A nanobody on the helical face of a barn swallow protein

The binder covers a mostly helical surface, where glutamines, glutamates and a histidine lie beside small hydrophobic side chains. This surface belongs to a reverse transcriptase/retrotransposon-derived RNase H-like domain-containing protein from Hirundo rustica rustica. Every structure and outcome here is computed, and none rests on a binding measurement.

Target sequence: MDGGRFPTEVINKIIAMSPPTSKKETQAFLGAIGFWRMHIPEYSQIVSPLYLVTCKKNDFHWGPEQQQAFAQIKQEIAHAVALGPVRTDQR

Starting nanobody: EVQLVESGGGLVQTGDSLRLSCAASGSDISDYLTAWFRQAPGKQRELVARVQFGDYTRYADFAKVRFTISRDTAKQTVYLQMSSLRPEDTAVYYCAVLINVKYYWGQGTQVTVSS

Predicted complex (target, then binder):
């Protein structure tokens, strides 16, 4: 285990992940990206359509809102990782 | 291998408008985050604007009102429309594409705004 850094392999797997096809897969994705909640502006707003998919009272649904949220949060994570040492919108 | 070529820079006066273009080849930009950065003399390179999946955009605060990023995926081109230019916008402007958590850069185009 590379204890001091976030493994590149994990990040690449998150970025390469295909759209979830179930509530369980959606929950797994949300768990995997949870670290970035504190690093991405408007994180909760971006991912809210994905949280709605995981609600027990709702049937699984994957539409344009979910696809946009999924693609958008992956690109936000990739951006944050690529520019970790250099602040972009605060400097 | 992805290649990016910026164009449209030049010398302009305060208040002018200018449109930068970035021709991309070697990868389909429709699936990637693309961006404009700039670097003024003696300063660090800074994000100006980015466009993401579904044409979702984000801007640096200084660019929010005066600049517009867009793209034409059929032409594989990214644009930066700049208006109300100020001397503080003088910089080399770089096109970039984000692939596998790494930015790939063009060579840059100089924008100089005279007072």

Numbering runs sequentially along each chain, without an antibody scheme. Every substitution is in the binder, and each mutant is built on and compared with the reference, the best design so far.

What happens with p.Leu33Gln and p.Arg50Ser together? Leu33 in CDR1 rests against target Gln75, while Arg50 in CDR2 forms a salt bridge with target Glu76 and leans on His79. The predicted effect is strongly negative. No reliable bound arrangement emerges, perhaps because a charge pair and a nonpolar contact disappear at once.

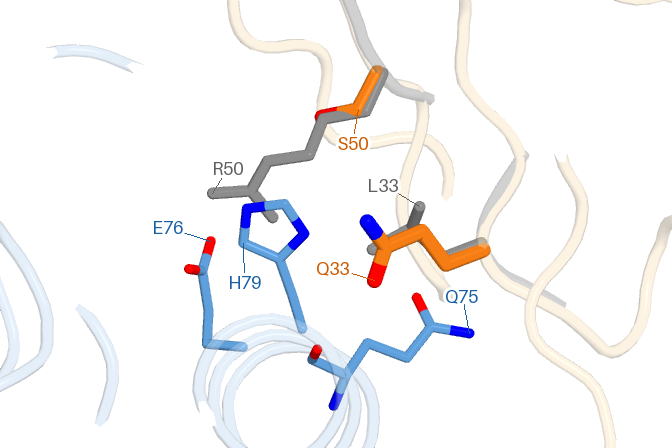
Substitutions p.Leu33Gln and p.Arg50Ser are overlaid on the reference pose near target Gln75, Glu76 and His79, with old side chains gray, new ones orange and target residues blue. Each close-up shows one of several predicted models, with close polar atoms joined by dashes; the text goes by what most predictions agree on, which may be fewer bonds.

How about p.Tyr56Val with p.Lys102Phe? Tyr56 in CDR2 lies against target Gln72, and Lys102 in CDR3 only grazes target Ala82. The predicted effect is neutral. Val56 keeps the Gln72 contact and Phe102 finds no lasting partner, so neither original side chain seems essential here.

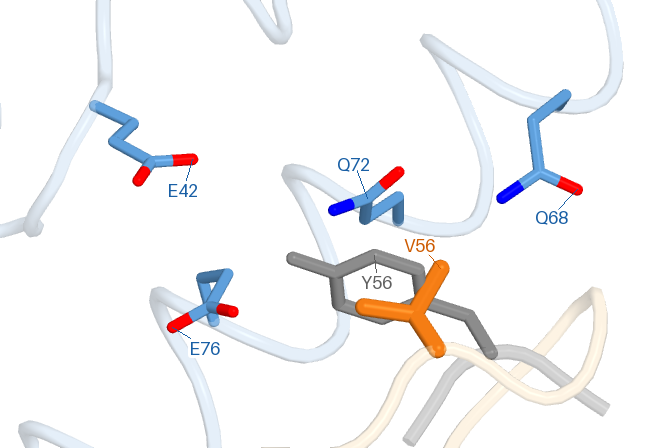
Substitution p.Tyr56Val is shown with target Gln72 and Glu76.

Where do p.Arg58Asn and p.Val101Leu lead? Arg58 in CDR2 pairs with target Glu76 and hydrogen-bonds to the backbone of Pro41; Val101 in CDR3 touches target Ala78 and Val81. This mutant is expected to be a much weaker binder, with no dependable pose. Losing the charge is a plausible cause, though the larger leucine may contribute.

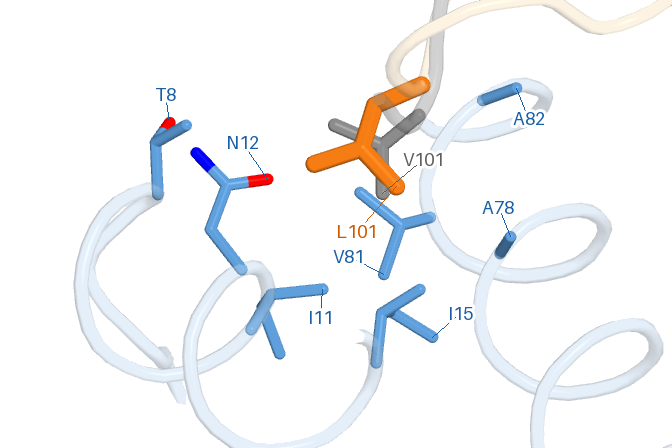
Substitution p.Val101Leu is shown with target Ile15, Ala78 and Val81.

What does p.Phe53Leu do? The Phe53 ring in CDR2 covers target Gln67, Gln68 and Ala71, with backbone hydrogen bonds to Gln68 and Gln75. The predicted effect is negative. Of these contacts, Leu53 keeps only the Gln75 bond, suggesting that this patch prefers a broad, flat ring.

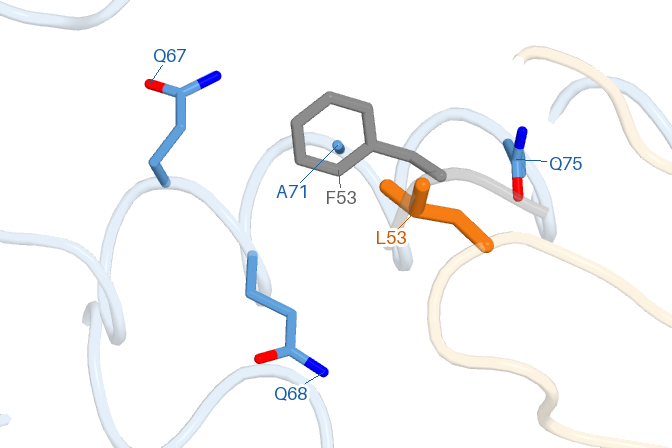
Substitution p.Phe53Leu is shown with target Gln67, Gln68, Ala71 and Gln75.

Now consider p.Arg50Pro with p.Leu98Tyr: what follows? Arg50 pairs with target Glu76, and Leu98 in CDR3 nestles against target Ala78 and His79. A far weaker binder is expected, and the complex has no trustworthy arrangement. Proline removes the charge and may distort the strand, while tyrosine may crowd the helix.

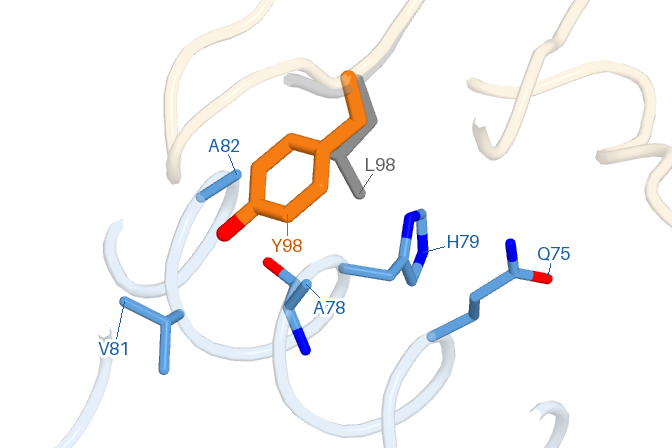
Substitution p.Leu98Tyr is overlaid on the reference pose near target Ala78 and His79.

What comes of p.Gly54Ser? Gly54 in CDR2 just brushes target Gln68. The mutant is expected to be a weaker binder. Serine adds no real contact, and neighboring Phe53 loses its packing on target Gln67 and its bond to Gln68. Glycine probably allows the turn that positions the ring.

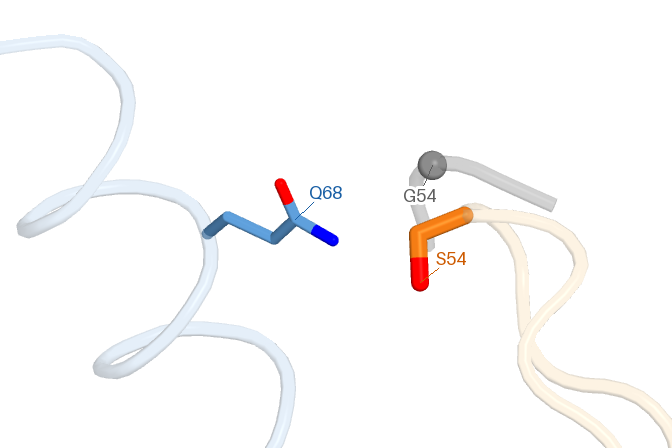
Substitution p.Gly54Ser is shown with target Gln68.

How do p.Phe53Tyr and p.Leu98Gly fare? Phe53 covers the target's Gln67, Gln68 and Ala71, and Leu98 meets its Ala78 and His79. The predicted effect is severely negative, with no convincing pose. Tyrosine preserves the ring whereas glycine deletes a whole side chain, making position 98 the likelier, though unproven, cause.

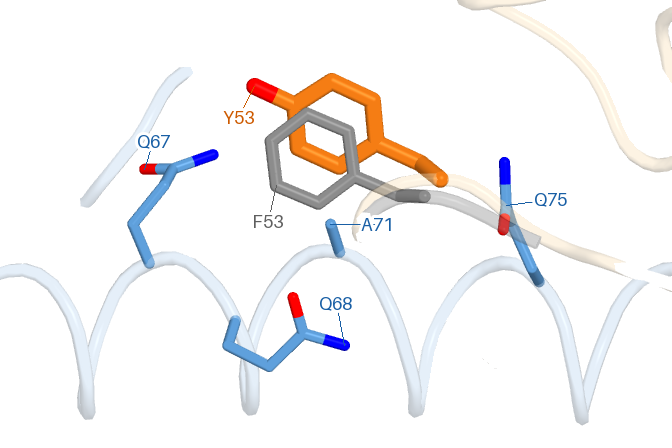
Substitution p.Phe53Tyr is overlaid on the reference pose near target Gln67, Gln68 and Ala71.

What about p.Arg58Gln alone? Arg58 links target Glu76 and the Pro41 backbone. The result is expected to be a much weaker binder. Gln58 scarcely reaches Glu76, and both the salt bridge and the backbone bond vanish. A neutral amide apparently cannot replace a long, positive side chain.

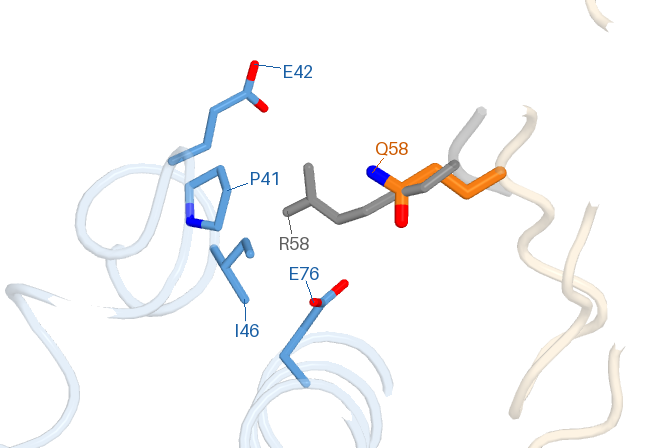
Substitution p.Arg58Gln is shown with target Pro41, Glu42 and Glu76.

And what does p.Arg50Lys bring? Arg50 engages target Glu76 and His79. The predicted effect is negative. Lys50 keeps the salt bridge and even hydrogen-bonds to His79, while binder Arg58 gains a bridge to target Glu42 but stops packing on Glu76. These contacts do not readily explain the decline, though arginine's shape may matter alongside its charge.

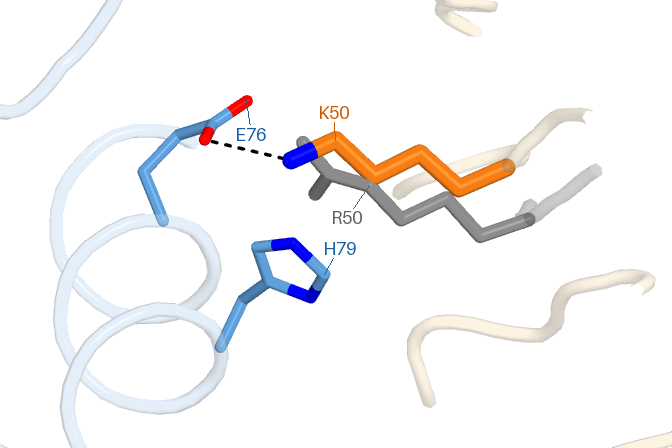
Substitution p.Arg50Lys is shown with target Glu76 and His79.

What difference does p.Asn100His make? Asn100 in CDR3 has only a glancing contact with target Asn12. Predicted binding is essentially unchanged. His100 merely skims target Ala78, as befits a position on the rim.

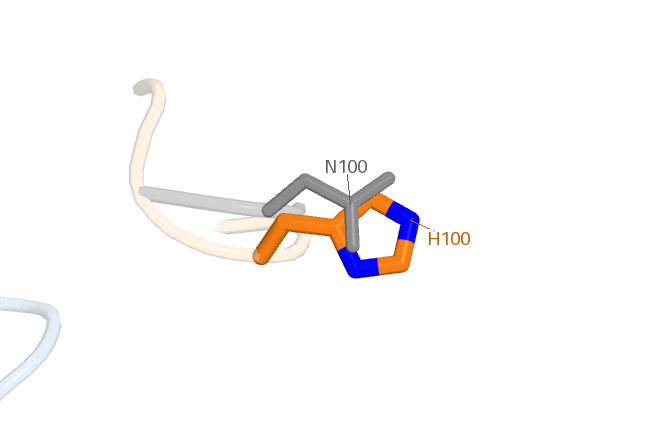
Substitution p.Asn100His is shown with no target residue near enough to draw.

Suppose p.Arg50Pro accompanies p.Tyr103Met: what then? Arg50 pairs with target Glu76; Tyr103 in CDR3 hydrogen-bonds to target His79 and lies across His79, Ala82 and Leu83. Here the predicted effect is heavily negative, and no reliable pose remains. Both substitutions remove partners of His79, and their shares cannot be separated.

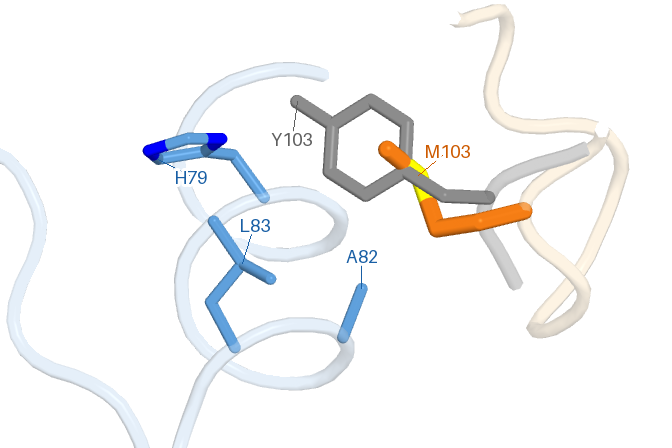
Substitution p.Tyr103Met is overlaid on the reference pose near target His79, Ala82 and Leu83.

How does p.Tyr103Phe compare? Tyr103 offers its ring to target His79, Ala82 and Leu83, and a hydrogen bond to His79. A weaker binder is expected. Phe103 retains the packing but loses the bond, which points to the hydroxyl as a useful group.

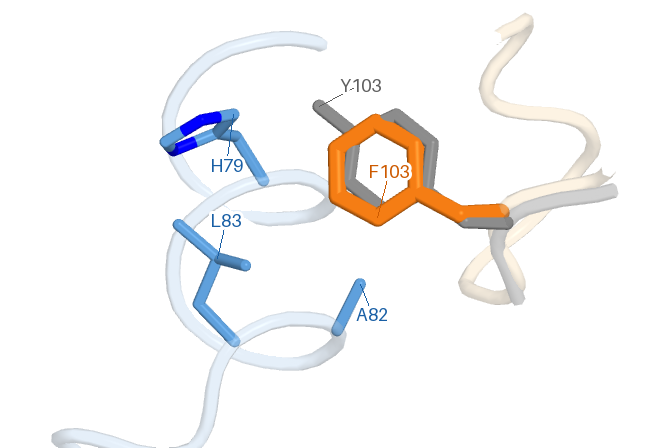
Substitution p.Tyr103Phe is shown with target His79, Ala82 and Leu83.

What results from p.Tyr32Asp with p.Phe53Tyr? Tyr32 in CDR1 hardly touches target Gln75, while Phe53 covers target Gln67, Gln68 and Ala71. The predicted effect is positive, and both substitutions enter the reference. Tyr53 reproduces the phenylalanine's contacts and Asp32 stays peripheral, so the contacts leave the gain unexplained.

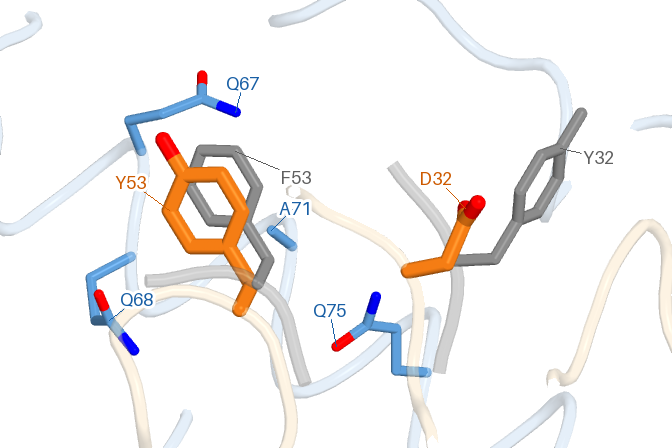
Substitutions p.Tyr32Asp and p.Phe53Tyr are shown with target Gln67, Gln68, Ala71 and Gln75.

Where do p.Arg58Lys and p.Val101Ile take this reference? Arg58 holds target Pro41 and Glu76, and Val101 now touches target Ile15, Ala78 and Val81. The predicted effect is about neutral, so the reference stands. Lys58 gives up Pro41 but keeps the salt bridge, and Ile101 keeps Ala78 and Val81. Set beside the glutamine mutant, this suggests that charge matters most at position 58.

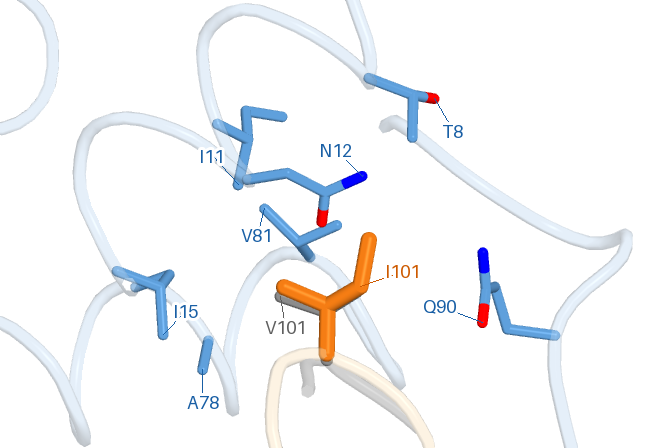
Substitution p.Val101Ile is shown with target Ile15, Ala78 and Val81.

What happens when p.Leu33Ser joins p.Gly54Lys? Leu33 sits against target Gln75, and Gly54 grazes target Gln68. This mutant is expected to be a far weaker binder. Ser33 instead hydrogen-bonds to target His79 and Lys54 packs on Gln68, but binder Tyr53 loses its backbone bond to Gln68. That loss echoes p.Gly54Ser and hints at a disturbed turn, although removing leucine may also cost.

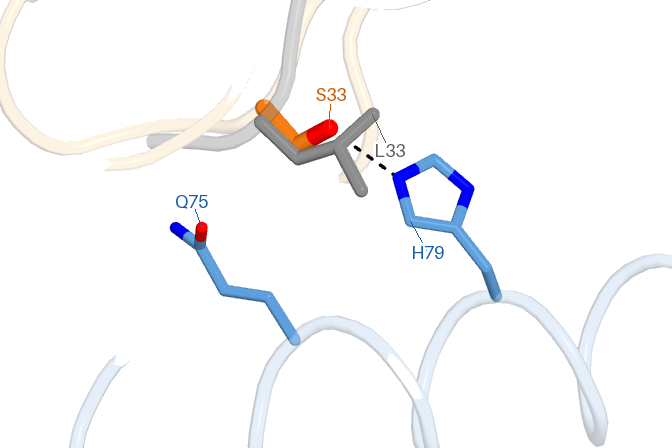
Substitution p.Leu33Ser is shown with target Gln75 and His79.

How about p.Tyr53Phe with p.Asp55Asn? Tyr53 covers target Gln67, Gln68 and Ala71, while Asp55 in CDR2 has no steady partner. Little change is predicted, and the reference stays. Phe53 makes the same contacts and Asn55 remains unengaged. Either ring seems to serve, which hints, without proof, that Asp32 supplied the earlier gain.

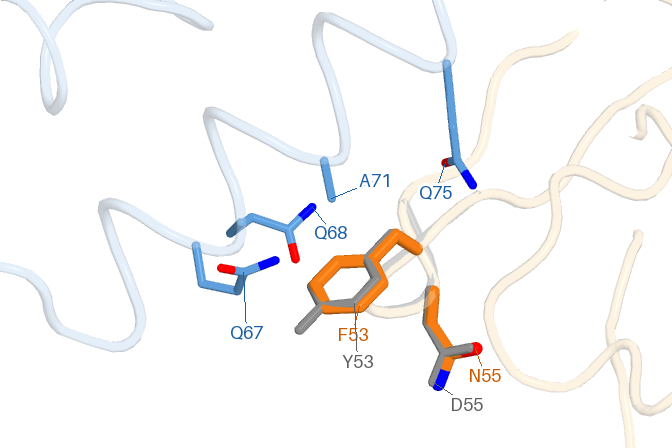
Substitutions p.Tyr53Phe and p.Asp55Asn are shown with target Gln67, Gln68, Ala71 and Gln75.

What follows from p.Gln52Gly? In the reference, Gln52 in CDR2 hydrogen-bonds to target Glu76. The mutant is expected to be a stronger binder and becomes the reference. Gly52 only brushes target Gln75, but binder Tyr56 now packs on Glu76 and hydrogen-bonds to it. Removing the side chain probably gives the tyrosine room to settle.

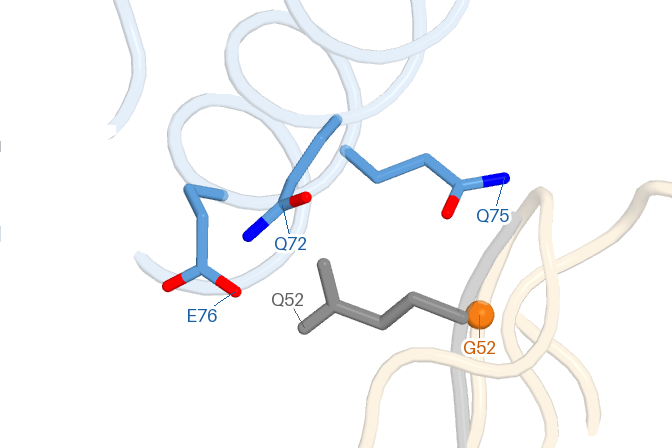
Substitution p.Gln52Gly is shown with target Gln72, Gln75 and Glu76.

What do p.Gly52Pro and p.Tyr53Phe do together? Gly52 lies lightly against target Gln75, and Tyr53 covers the patch around target Ala71. The predicted effect is sharply negative, leaving no credible pose. Since phenylalanine is tolerated in other mutants, the rigid proline is the likelier source of trouble.

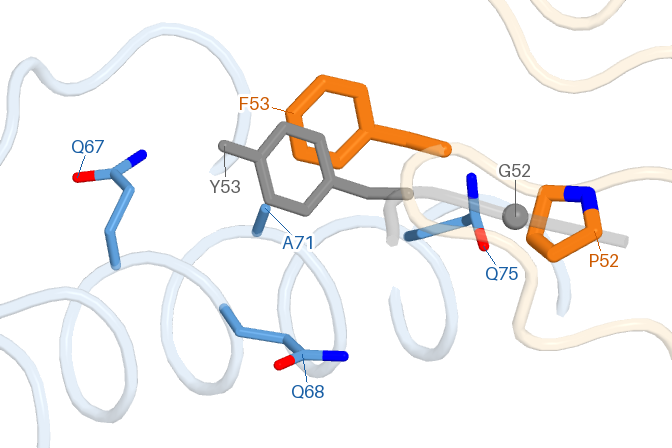
Substitutions p.Gly52Pro and p.Tyr53Phe are shown with target Gln68, Ala71 and Gln75.

And how does p.Leu98Val fare? Leu98 contacts target Ala78 and His79. A much weaker binder is expected. Val98 barely reaches Ala78, and although binder Leu33 gains contact with His79, Tyr56 lets go of target Glu76. The shorter side chain seems to unsettle the wider interface.

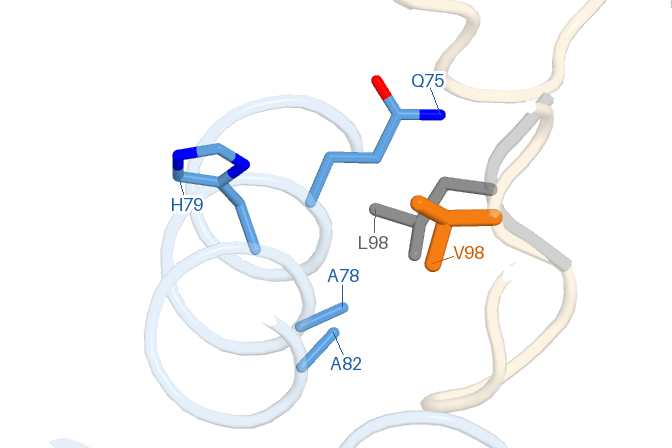
Substitution p.Leu98Val is shown with target Ala78 and His79.

The best design overall carries p.Tyr32Asp, p.Gln52Gly and p.Phe53Tyr. It has a confidently modelled interface and is expected to be a much stronger binder than the starting nanobody.

Final nanobody: EVQLVESGGGLVQTGDSLRLSCAASGSDISDDLTAWFRQAPGKQRELVARVGYGDYTRYADFAKVRFTISRDTAKQTVYLQMSSLRPEDTAVYYCAVLINVKYYWGQGTQVTVSS

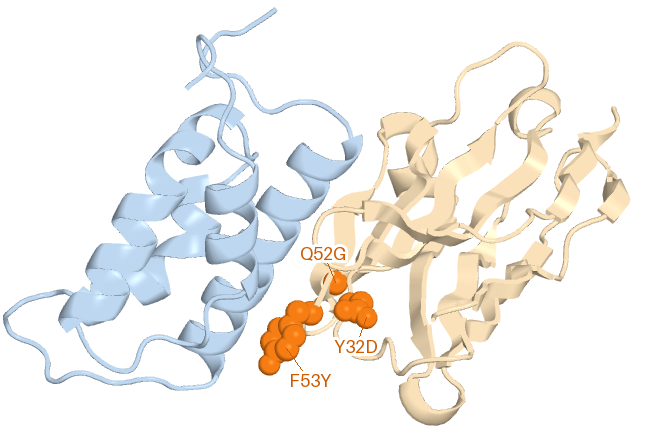
The whole final complex is shown with the target pale blue, the binder pale orange and side chains that differ from the start as orange spheres.

What, then, does this target want? Around its Glu76, the predictions favor positive charge: arginine at binder position 50, and arginine or lysine at 58. Around its Ala78, His79, Val81 and Ala82, they favor leucine at binder position 98, valine or isoleucine at 101, and tyrosine with its hydroxyl at 103. Its Gln67, Gln68 and Ala71 suit an aromatic ring at binder position 53, flanked by glycines at 52 and 54, with Tyr56 free to reach target Glu76. The favored design also has Asp32 and keeps Leu33 against target Gln75, though neither is tested alone, while binder positions 55, 100 and 102 appear tolerant.

The predictions argue against neutralizing either arginine, shortening Leu98, removing the ring at 53 or the hydroxyl at 103, and stiffening CDR2 with proline or replacing its Gly54.